# Tracing the interface between a nanobody and HssR

The target is HssR, a heme response regulator from Bacillota, and the sequence used here may cover just one domain. All structures and binding outcomes below are computed predictions; none comes from an assay.

Target sequence: MVKPFKLGELGARVEAHLRRENRGDSGSTAKFFDSLAINYDKRQVSYQDKEIPLTKKEFDIVELLTRNPGQVFDKERIYEVIWGYDGEGNSSIIVEHIRRIRKKFMEYTEKNYIETVWGIGYKWEN

Starting nanobody: QVQLQESGGGLVQAGGSLRLSCAASGSGGIINLMGWYRQAPGKQREFVAISYGSHLNYAGSVKGRFTISRDNAKNTVYLQMNSLEPEDTAVYYCNVDVDGTKYWGQGTQVTVSA

Modelled complex:
Amino acid sequence: MVKPFKLGELGARVEAHLRRENRGDSGSTAKFFDSLAINYDKRQVSYQDKEIPLTKKEFDIVELLTRNPGQVFDKERIYEVIWGYDGEGNSSIIVEHIRRIRKKFMEYTEKNYIETVWGIGYKWEN
Amino acid sequence: QVQLQESGGGLVQAGGSLRLSCAASGSGGIINLMGWYRQAPGKQREFVAISYGSHLNYAGSVKGRFTISRDNAKNTVYLQMNSLEPEDTAVYYCNVDVDGTKYWGQGTQVTVSA
């Protein structure tokens, strides 16, 4: 399966998509969810061509979730992937980071992209 | 089902090196999230290192001494362990996430003698 049109916001809406844009390529493309665009190369999220300003850690979480839509990640897993363990924090900070991301998205859209799976974790809503 | 095959554990003296490998099969594609954990007797399992896409993270106690790497073509993750200390003695477990399921290897013993 070839991925949807890449990168509407990277210049023109070119009908010829990236040749390496496909399912499962984790490192080099954008993803689109309705009007939301995730540009992994630029580390930018935009809605209807307007950038949603995310911090480095907020983008890292969005990247993890959007590269694996529908997959539930518990707080410990998100923390390990994004922060690692250097002895300072714990996974409880994930709740606050998700809240901040949701708040920023709500400035642009009413759609909830991040679902809480109660007692388990978070997933990107397909 | 995903199956994990770990190798590379053993006995080594302090200051030595070991390279652990974990090959995953049965996933139907590239596994994006692969990592290493360890458990010493009587202790909780603890995070060692994780690889996700271009992100690599380490526990503070191993940073600078251990290096995680991967071969996507073989769905294999490696842990190069240098400057081993007796405190590194543990069973080391490979872990992967595939389609929302965590899979664990059976573990490989690493023993570091003084």
């Amino acid at each position: 399966m070839v991925k949807p049109f890449k990168l509407g916001e990277l210049g023109a809406r070119v009908e010829a998509h990236l040749r390496r844009e496909n399912r499962g390529d984790s490192g080099s493309t954008a993803k689109f969810f309705d009007s939301l665009a995730i540009n992994y190369d630029k580390r930018q999220v935009s809605y209807q061509d307007k950038e949603i300003p995310l911090t480095k850690k907020e983008f890292d979480i969005v990247e993890l979730l959007t590269r694996n839509p529908g997959q539930v990640f518990d707080k410990e897993r998100i923390y390990e992937v994004i922060w690692g363990y250097d002895g300072e924090g714990n996974s409880s900070i994930i709740v606050e980071h998700i809240r901040r991301i949701r708040k920023k998205f709500m400035e642009y859209t009413e759609k909830n992209y991040i679902e809480t799976v109660w007692g388990i974790g978070y997933k990107w809503e397909n | 089902q995903v199956q994990l095959q770990e190798s590379g554990g053993g006995l080594v003296q302090a200051g030595g090196s070991l390279r652990l490998s974990c090959a995953a099969s049965g996933s139907g594609g590239i596994i994006n999230l692969m990592g290493w954990y360890r458990q010493a007797p009587g202790k909780q399992r603890e995070f060692v290192a994780i690889s996700y896409g271009s992100h690599l993270n380490y526990a503070g106690s191993v940073k600078g001494r251990f290096t995680i790497s991967r071969d996507n073509a073989k769905n294999t993750v490696y842990l190069q362990m240098n400057s081993l200390e007796p405190e590194d003695t543990a069973v080391y477990y490979c872990n992967v996430d595939v389609d929302g399921t965590k899979y664990w290897g059976q573990g490989t013993q690493v023993t570091v003698s003084a």

The starting design is a 114-residue nanobody, numbered sequentially rather than by an antibody scheme. It sits against a largely helical face of the target. Its Leu33 in CDR1 and Ile50 and Tyr52 in CDR2 gather around target Val81. Target Arg77 meets Asn95 and Asp97 of CDR3, with the binder's Lys102 nearby. The framework also takes part: Tyr37 hydrogen-bonds to target Arg77 and Glu80, while Phe47 lies against target Glu80, Gly84 and Tyr85.

Each mutant is built on the running best, initially this design, and compared with it. Every replacement is in the binder.

## I50T and Y52Q

In CDR2, Ile50 rests against target Arg77 and Val81. Tyr52 contacts target Leu64, Arg67 and Val81 and hydrogen-bonds to Asn68. The binder bearing I50T and Y52Q is predicted to underperform the running best, and no reliable binding arrangement emerges. Both new side chains are smaller and more polar, so they probably cover the target's nonpolar surface less well, though either could be responsible.

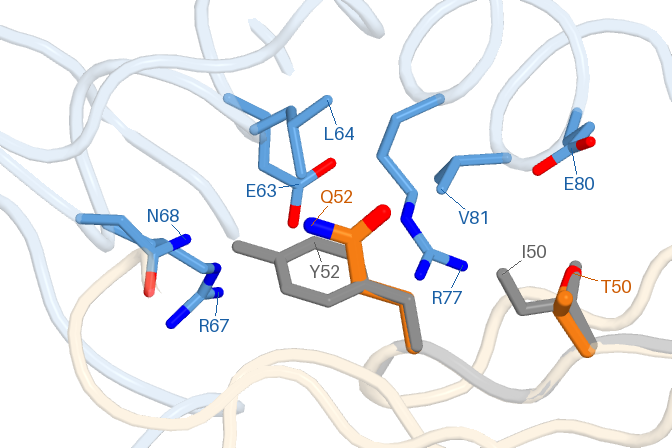
I50T and Y52Q overlaid on the earlier pose near target Leu64, Arg77 and Val81, with old side chains gray, new ones orange and target residues blue. Throughout, dashed lines are the polar contacts of just the one model drawn; a bond that most other predictions lack is treated as absent in the text.

## I50V and N57Y

This mutant shortens Ile50, the neighbor of target Arg77 and Val81, and enlarges Asn57, a CDR2 residue that hydrogen-bonds to the target's Val81 backbone and lies against Gly84. Placed in the running best, the pair shifts predicted binding unfavorably. The model cannot place the binder with confidence. Valine may leave a gap, or tyrosine may be too bulky to sit so close to the target backbone.

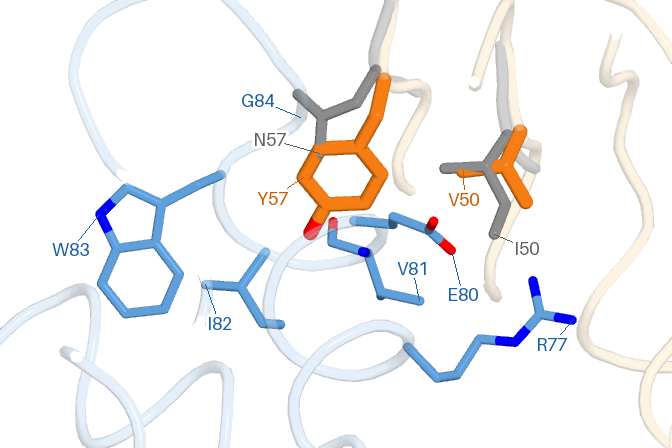
I50V and N57Y overlaid on the earlier pose, with target Arg77, Val81 and Gly84.

## Y52F and T101Q

Y52F removes the hydroxyl from Tyr52, which touches target Leu64, Arg67 and Val81 and hydrogen-bonds to Asn68. Thr101 in CDR3 has no consistent partner. With Y52F and T101Q, predicted affinity improves, and this mutant becomes the running best.

Phe52 lies against target Glu63, Leu64 and Val81 without the hydrogen bond, while Gln101 makes no lasting contact. The gain survives the loss of packing by Leu33 and Ile50 on target Arg77, and of a salt bridge from Lys102 to target Asp74. A wholly nonpolar ring may suit this patch better, although Y52F is not tested alone.

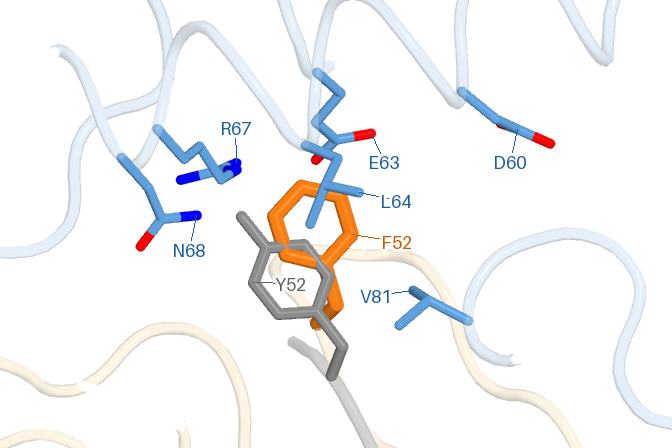
Y52F among target Glu63, Leu64, Asn68 and Val81.

## G53L and H55R

Both positions are in CDR2. Gly53 only grazes target Glu63 and Arg67, and His55 now merely brushes target Asp60, Val81 and Ile82. The prediction for G53L with H55R is an improvement over the running best, so both are carried forward.

Leu53 settles against target Arg67, whose long side chain offers nonpolar surface. Arg55 reaches target Val81 and forms a salt bridge with Asp60, despite approaching the positive Arg43. Leu33 also regains target Arg77. Longer side chains plausibly turn glancing contacts into useful ones, but their shares cannot be separated.

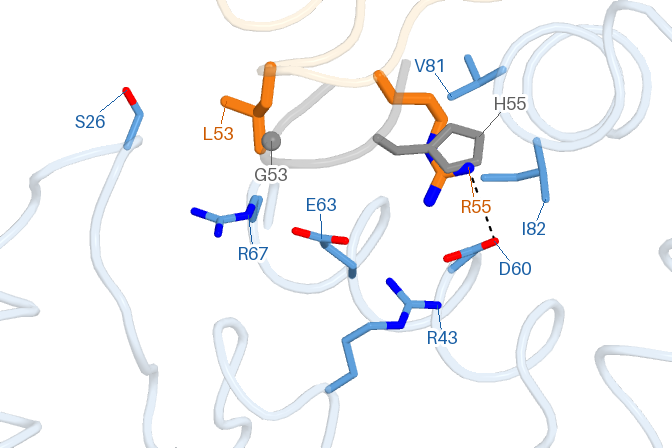
G53L and H55R with target Arg43, Asp60, Arg67 and Val81.

## I50K

Ile50, in contact with target Arg77 and Val81, becomes lysine. Checked in silico, I50K looks like a large downgrade, and it yields no dependable pose. Here a single replacement accounts for the result. Lysine would put a positive charge beside an arginine and against a nonpolar valine, probably combining repulsion with the cost of shedding water.

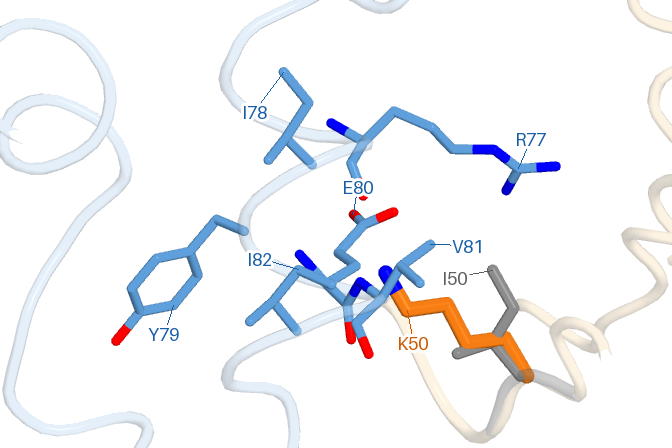
I50K overlaid on the earlier pose, with target Arg77, Glu80 and Val81.

## D97P and D99G

Two acids leave CDR3: Asp97, which forms a salt bridge with target Arg77, and Asp99, which skims target Gln71. Together, D97P and D99G appear inconsequential for predicted binding, and the running best stands.

Pro97 lightly touches target Gln71, Phe73 and Arg77, Gly99 stays marginal, and the binder's Asn32 gains a hydrogen bond to the target's Arg67 backbone. The salt bridge seems either dispensable or offset by the other changes.

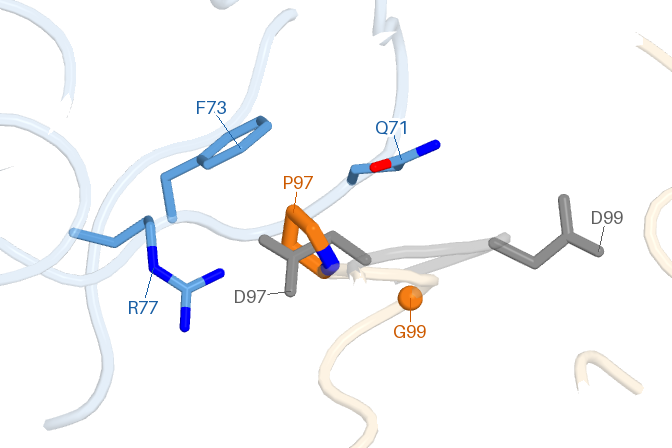
D97P and D99G beside target Gln71, Phe73 and Arg77.

## R55Y

Arg55 pairs with target Asp60 and touches Val81, close to the like charge of Arg43. The binder bearing R55Y is predicted to perform like the running best, so arginine stays.

The pose changes, with Tyr55 lying against target Glu63, Leu64, Val81 and Ile82. Aromatic packing may compensate for the missing salt bridge, which suggests that this position does not strictly need a charge.

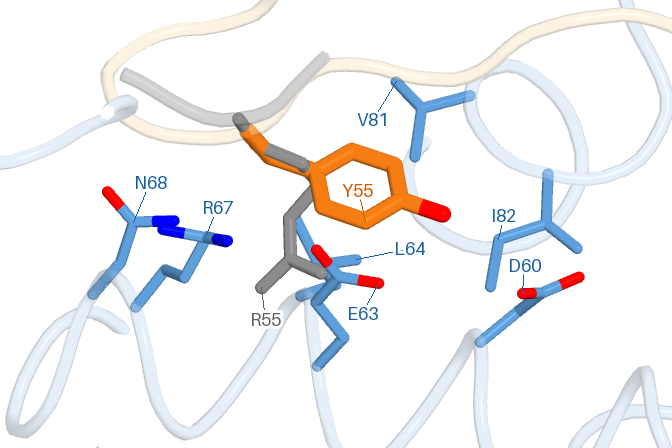
R55Y near target Asp60, Leu64, Val81 and Ile82, with the old binder laid onto the new pose.

## L33K and N95G

Leu33 in CDR1 covers target Phe73, Arg77 and Val81, and Asn95 in CDR3 hydrogen-bonds to that same arginine. Introduced into the running best, L33K and N95G shift predicted binding sharply for the worse. No trustworthy complex is obtained. Lysine would bring charge into a mostly nonpolar patch, and glycine would remove a partner of target Arg77; both could contribute.

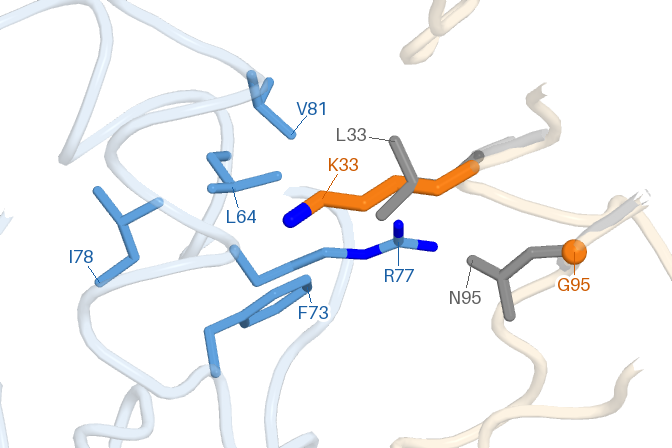
L33K and N95G overlaid on the earlier pose, with target Phe73, Arg77 and Val81.

## L33E and F52I

Leu33, against target Phe73, Arg77 and Val81, now takes a negative charge. Phe52, spanning target Glu63, Leu64, Arg67 and Val81, loses its ring. With L33E and F52I, predicted affinity worsens greatly, and the binder's placement is uncertain. Any attraction between glutamate and target Arg77 fails to rescue this mutant. Burying an acid is probably costly, and isoleucine may cover too little of the ring's former surface.

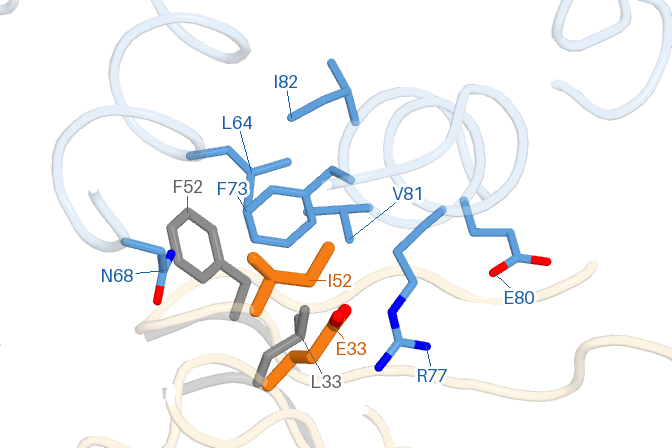
L33E and F52I overlaid on the earlier pose, with target Leu64, Phe73, Arg77 and Val81.

## R55Q and N95F

R55Q neutralizes the CDR2 residue that contacts target Asp60 and Val81. N95F puts a ring in place of the amide that hydrogen-bonds to target Arg77. The prediction is a steep decline from the running best, with no well-defined pose.

Since Tyr55 is tolerated, the lost charge alone is an unconvincing explanation. Glutamine may offer neither arginine's salt bridge nor tyrosine's packing, or Phe95 may crowd target Arg77.

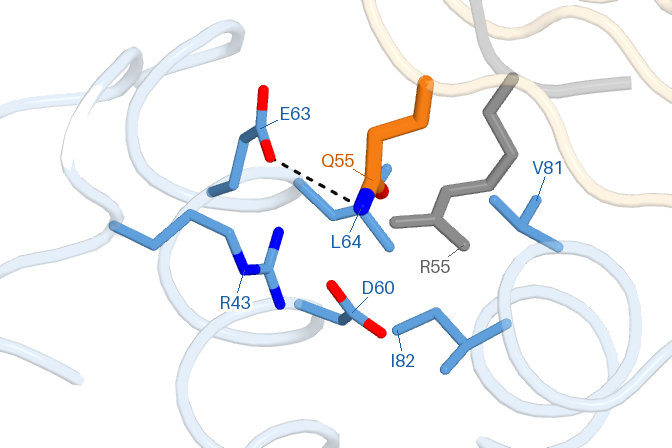
R55Q with target Arg43, Asp60 and Val81.

## F52V and Y58S

Both aromatic residues belong to CDR2. Phe52 contacts target Glu63, Leu64, Arg67 and Val81, while Tyr58 shares a backbone hydrogen bond with target Tyr85. In silico, F52V with Y58S looks like a downgrade.

The binder adopts another pose, in which Val52 touches target Val81 and Tyr85 and Ser58 has no stable partner. Serine has the same backbone as tyrosine, so that bond is probably lost through repositioning, perhaps because valine cannot fill the ring's place.

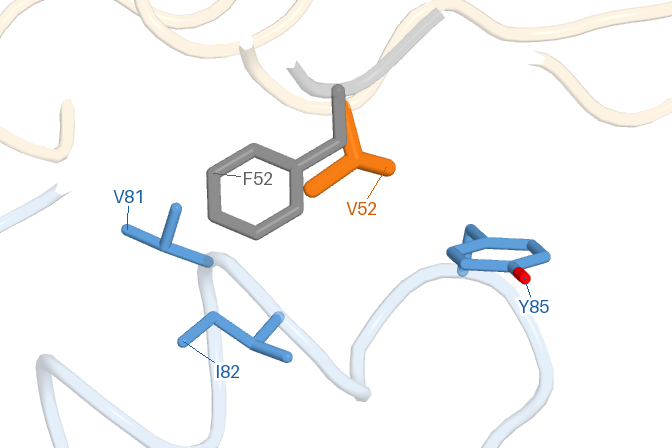
F52V near target Val81, Ile82 and Tyr85, with the old binder laid onto the new pose.

## G100K

Gly100 in CDR3 makes only slight contact with target Gln71. G100K appears beneficial to predicted binding and joins the running best.

Lys100 rests against target Gly70, and both it and Gln101 make backbone hydrogen bonds to target Gln71, although Leu33 slips off target Arg77. No new salt bridge appears. Replacing a flexible glycine may instead help CDR3 hold a shape that fits this target loop.

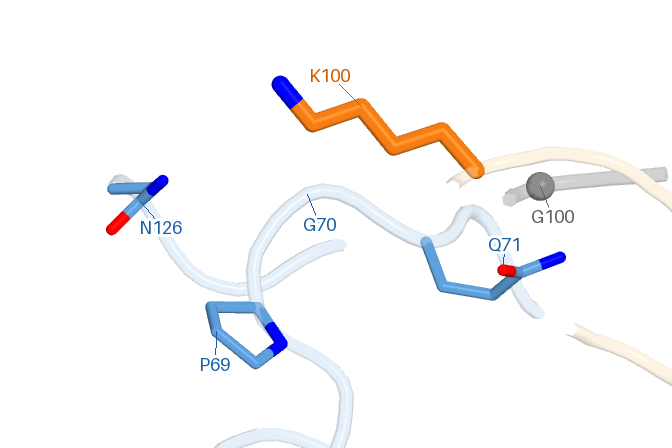
G100K beside target Pro69, Gly70 and Gln71.

## I30T and N57D

Ile30 in CDR1 scarcely reaches target Ser26. Asn57 now hydrogen-bonds to the backbone of target Glu80 and Val81 and lies against Gly84. The binder bearing I30T and N57D is predicted to fall far short of the running best, and its pose cannot be established.

Aspartate is the likelier cause. It matches asparagine in size but cannot donate hydrogen bonds to backbone carbonyls, and it brings negative charge near target Glu80.

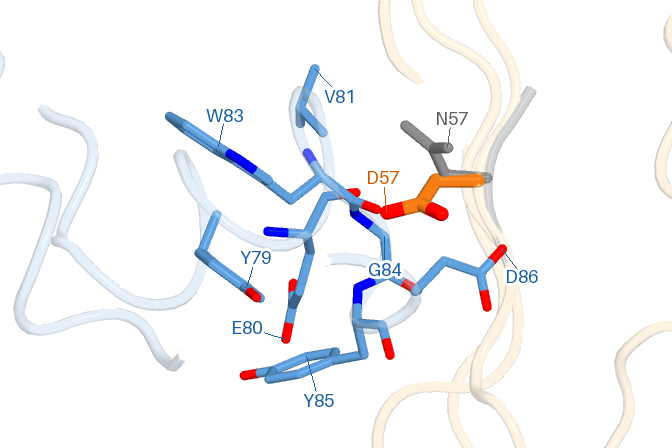
N57D overlaid on the earlier pose, with target Glu80, Val81 and Gly84.

## N32S

Asn32 in CDR1 hydrogen-bonds to target Asn68. Placed in the running best, N32S shifts modelled binding unfavorably.

Ser32 keeps that bond, but contacts disappear elsewhere: Ile50 with target Arg77, Asn57 with the target's Glu80 backbone, and Asp97 with target Gln71. The shorter side chain may subtly alter how the binder sits, since the local contact does not explain the decline.

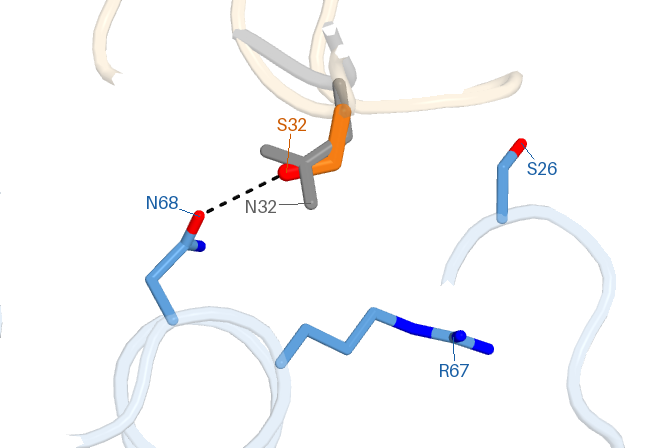
N32S with target Ser26, Arg67 and Asn68.

## D97P and K102E

In CDR3, Asp97 touches target Gln71 and Phe73 and forms a salt bridge with Arg77, while Lys102 holds a like charge near that arginine. With D97P and K102E, predicted affinity improves, and the mutant takes over as the running best.

Glu102 now supplies the salt bridge to target Arg77, and Pro97 lies against target Gln71; Ile50 loses contact with the arginine. Turning repulsion into attraction is the likely benefit, particularly as D97P brings no gain when paired with D99G. Proline's own contribution here remains unresolved.

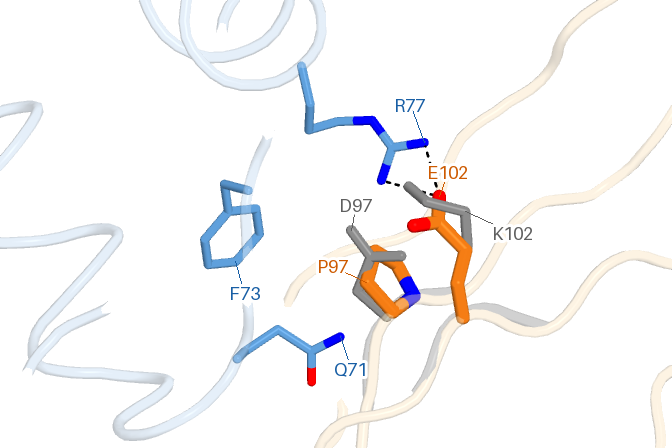
D97P and K102E with target Gln71, Phe73 and Arg77.

## L33S and N57D

Leu33 covers target Phe73 and Val81, and Asn57 binds the backbone of target Glu80 and Val81 beside Gly84. For L33S with N57D, the prediction is a severe decline from the running best, without a credible pose. Serine would strip away nonpolar contact, and aspartate again removes a hydrogen-bond donor. Two poor results with different partners strengthen the suspicion against N57D without isolating it.

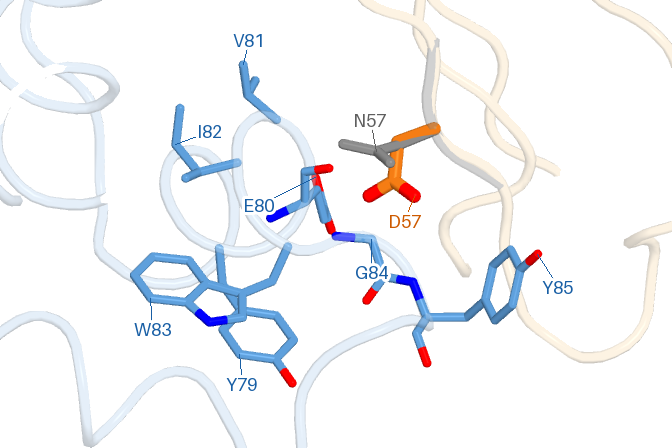
N57D overlaid on the earlier pose, with target Glu80, Val81, Ile82 and Gly84.

## N32Q and L33F

Two CDR1 neighbors grow. Asn32 hydrogen-bonds to target Asn68 and the Arg67 backbone, and Leu33 lies against target Phe73 and Val81. Checked in silico, N32Q with L33F looks like a major downgrade.

Gln32 loses its hydrogen bonds and only brushes target Ser26, Arg67 and Asn68. Phe33 extends its contacts to target Leu64 and Arg77, and Leu53 gains target Glu63. Broader contact need not mean better fit: the ring may crowd the interface, or the lost bonds may outweigh the added packing.

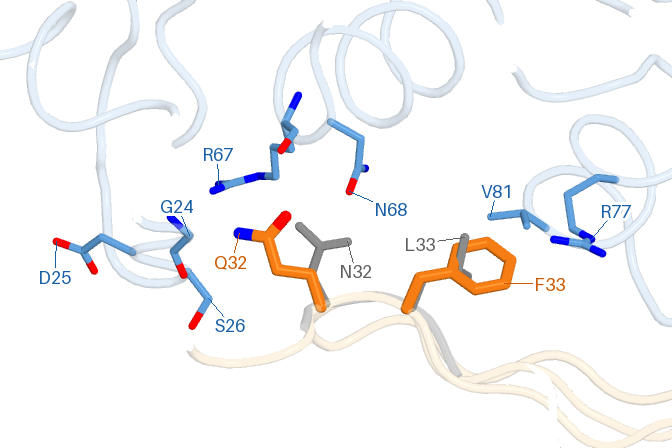
N32Q and L33F with target Arg67, Asn68, Arg77 and Val81.

## N57I

Asn57, hydrogen-bonded to the target's Glu80 and Val81 backbone and resting on Gly84, becomes a nonpolar residue of similar size. N57I appears detrimental to predicted binding.

Ile57 hardly touches those residues. Its neighbors adjust: Ile50 meets target Glu80, Leu53 meets target Glu63 and Arg55 bonds to the target's Val81 backbone, while Phe52 leaves target Arg67. These changes do not compensate, suggesting that the asparagine's amide matters, in keeping with the tyrosine and aspartate mutants.

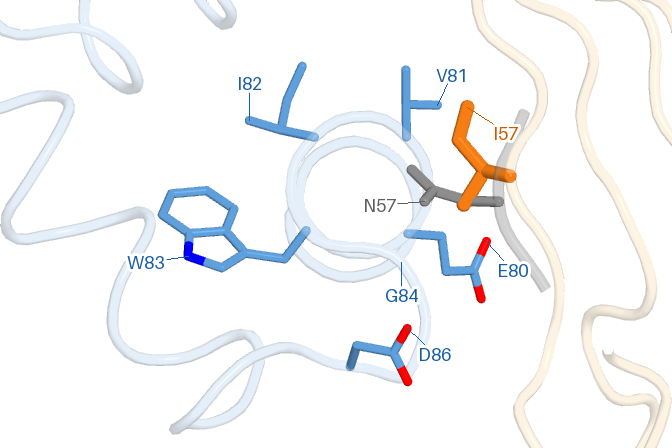
N57I with target Glu80, Val81 and Gly84.

## N95G and V98I

In CDR3, Asn95 hydrogen-bonds to target Arg77, and Val98 sits at the margin of target Gln71. The binder bearing N95G and V98I is predicted to underperform the running best.

Ile98 makes a backbone hydrogen bond to target Gln71, but Gly95 has no regular contact. Losing the bond to target Arg77, perhaps along with some loop rigidity, probably outweighs that addition.

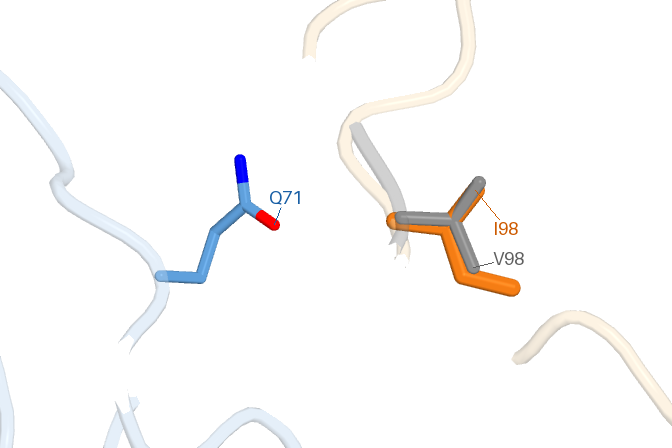
V98I beside target Gln71.

## The final design

The best design overall carries Y52F, G53L, H55R, D97P, G100K, T101Q and K102E. It is predicted to bind far better than the starting nanobody, with a confidently modelled interface.

Final sequence: QVQLQESGGGLVQAGGSLRLSCAASGSGGIINLMGWYRQAPGKQREFVAISFLSRLNYAGSVKGRFTISRDNAKNTVYLQMNSLEPEDTAVYYCNVPVDKQEYWGQGTQVTVSA

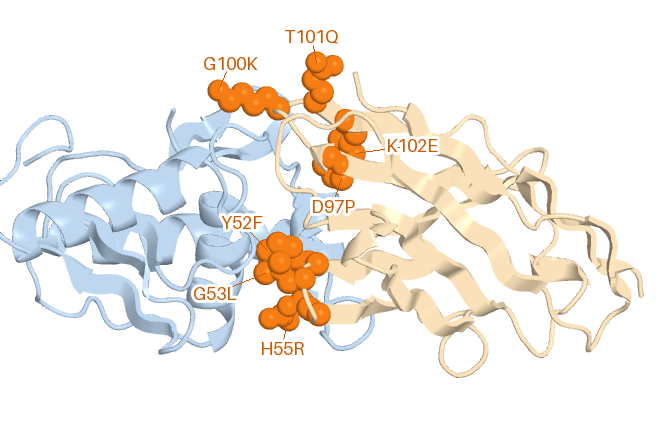
The whole final complex, with the target pale blue, the binder pale orange and side chains that differ from the start as orange spheres.

## What this target wants from a binder

The predictions favor nonpolar cover over target Val81, Leu64 and Phe73, supplied by leucine at binder position 33, isoleucine at 50 and phenylalanine at 52. They favor asparagine at 32, 57 and 95, hydrogen-bonding respectively to the target's Arg67 and Asn68, its Glu80 and Val81 backbone, and its Arg77. Binder Tyr37, Phe47 and Tyr58 add contacts around target Glu80 and Tyr85, though the first two are never varied.

Around this core, the predictions favor leucine at 53 against target Arg67 and a large residue at 55, either arginine reaching target Asp60 or tyrosine packing in a different pose. In CDR3, they favor lysine at 100 beside target Gly70 and Gln71, and glutamate at 102, accompanied by Pro97, facing target Arg77.

They argue against charge at 33 or 50, smaller side chains in the nonpolar cluster, and replacing any of the three asparagines, even conservatively. The firmest warnings come from I50K, N32S and N57I, each tested alone; the rest depend on paired replacements.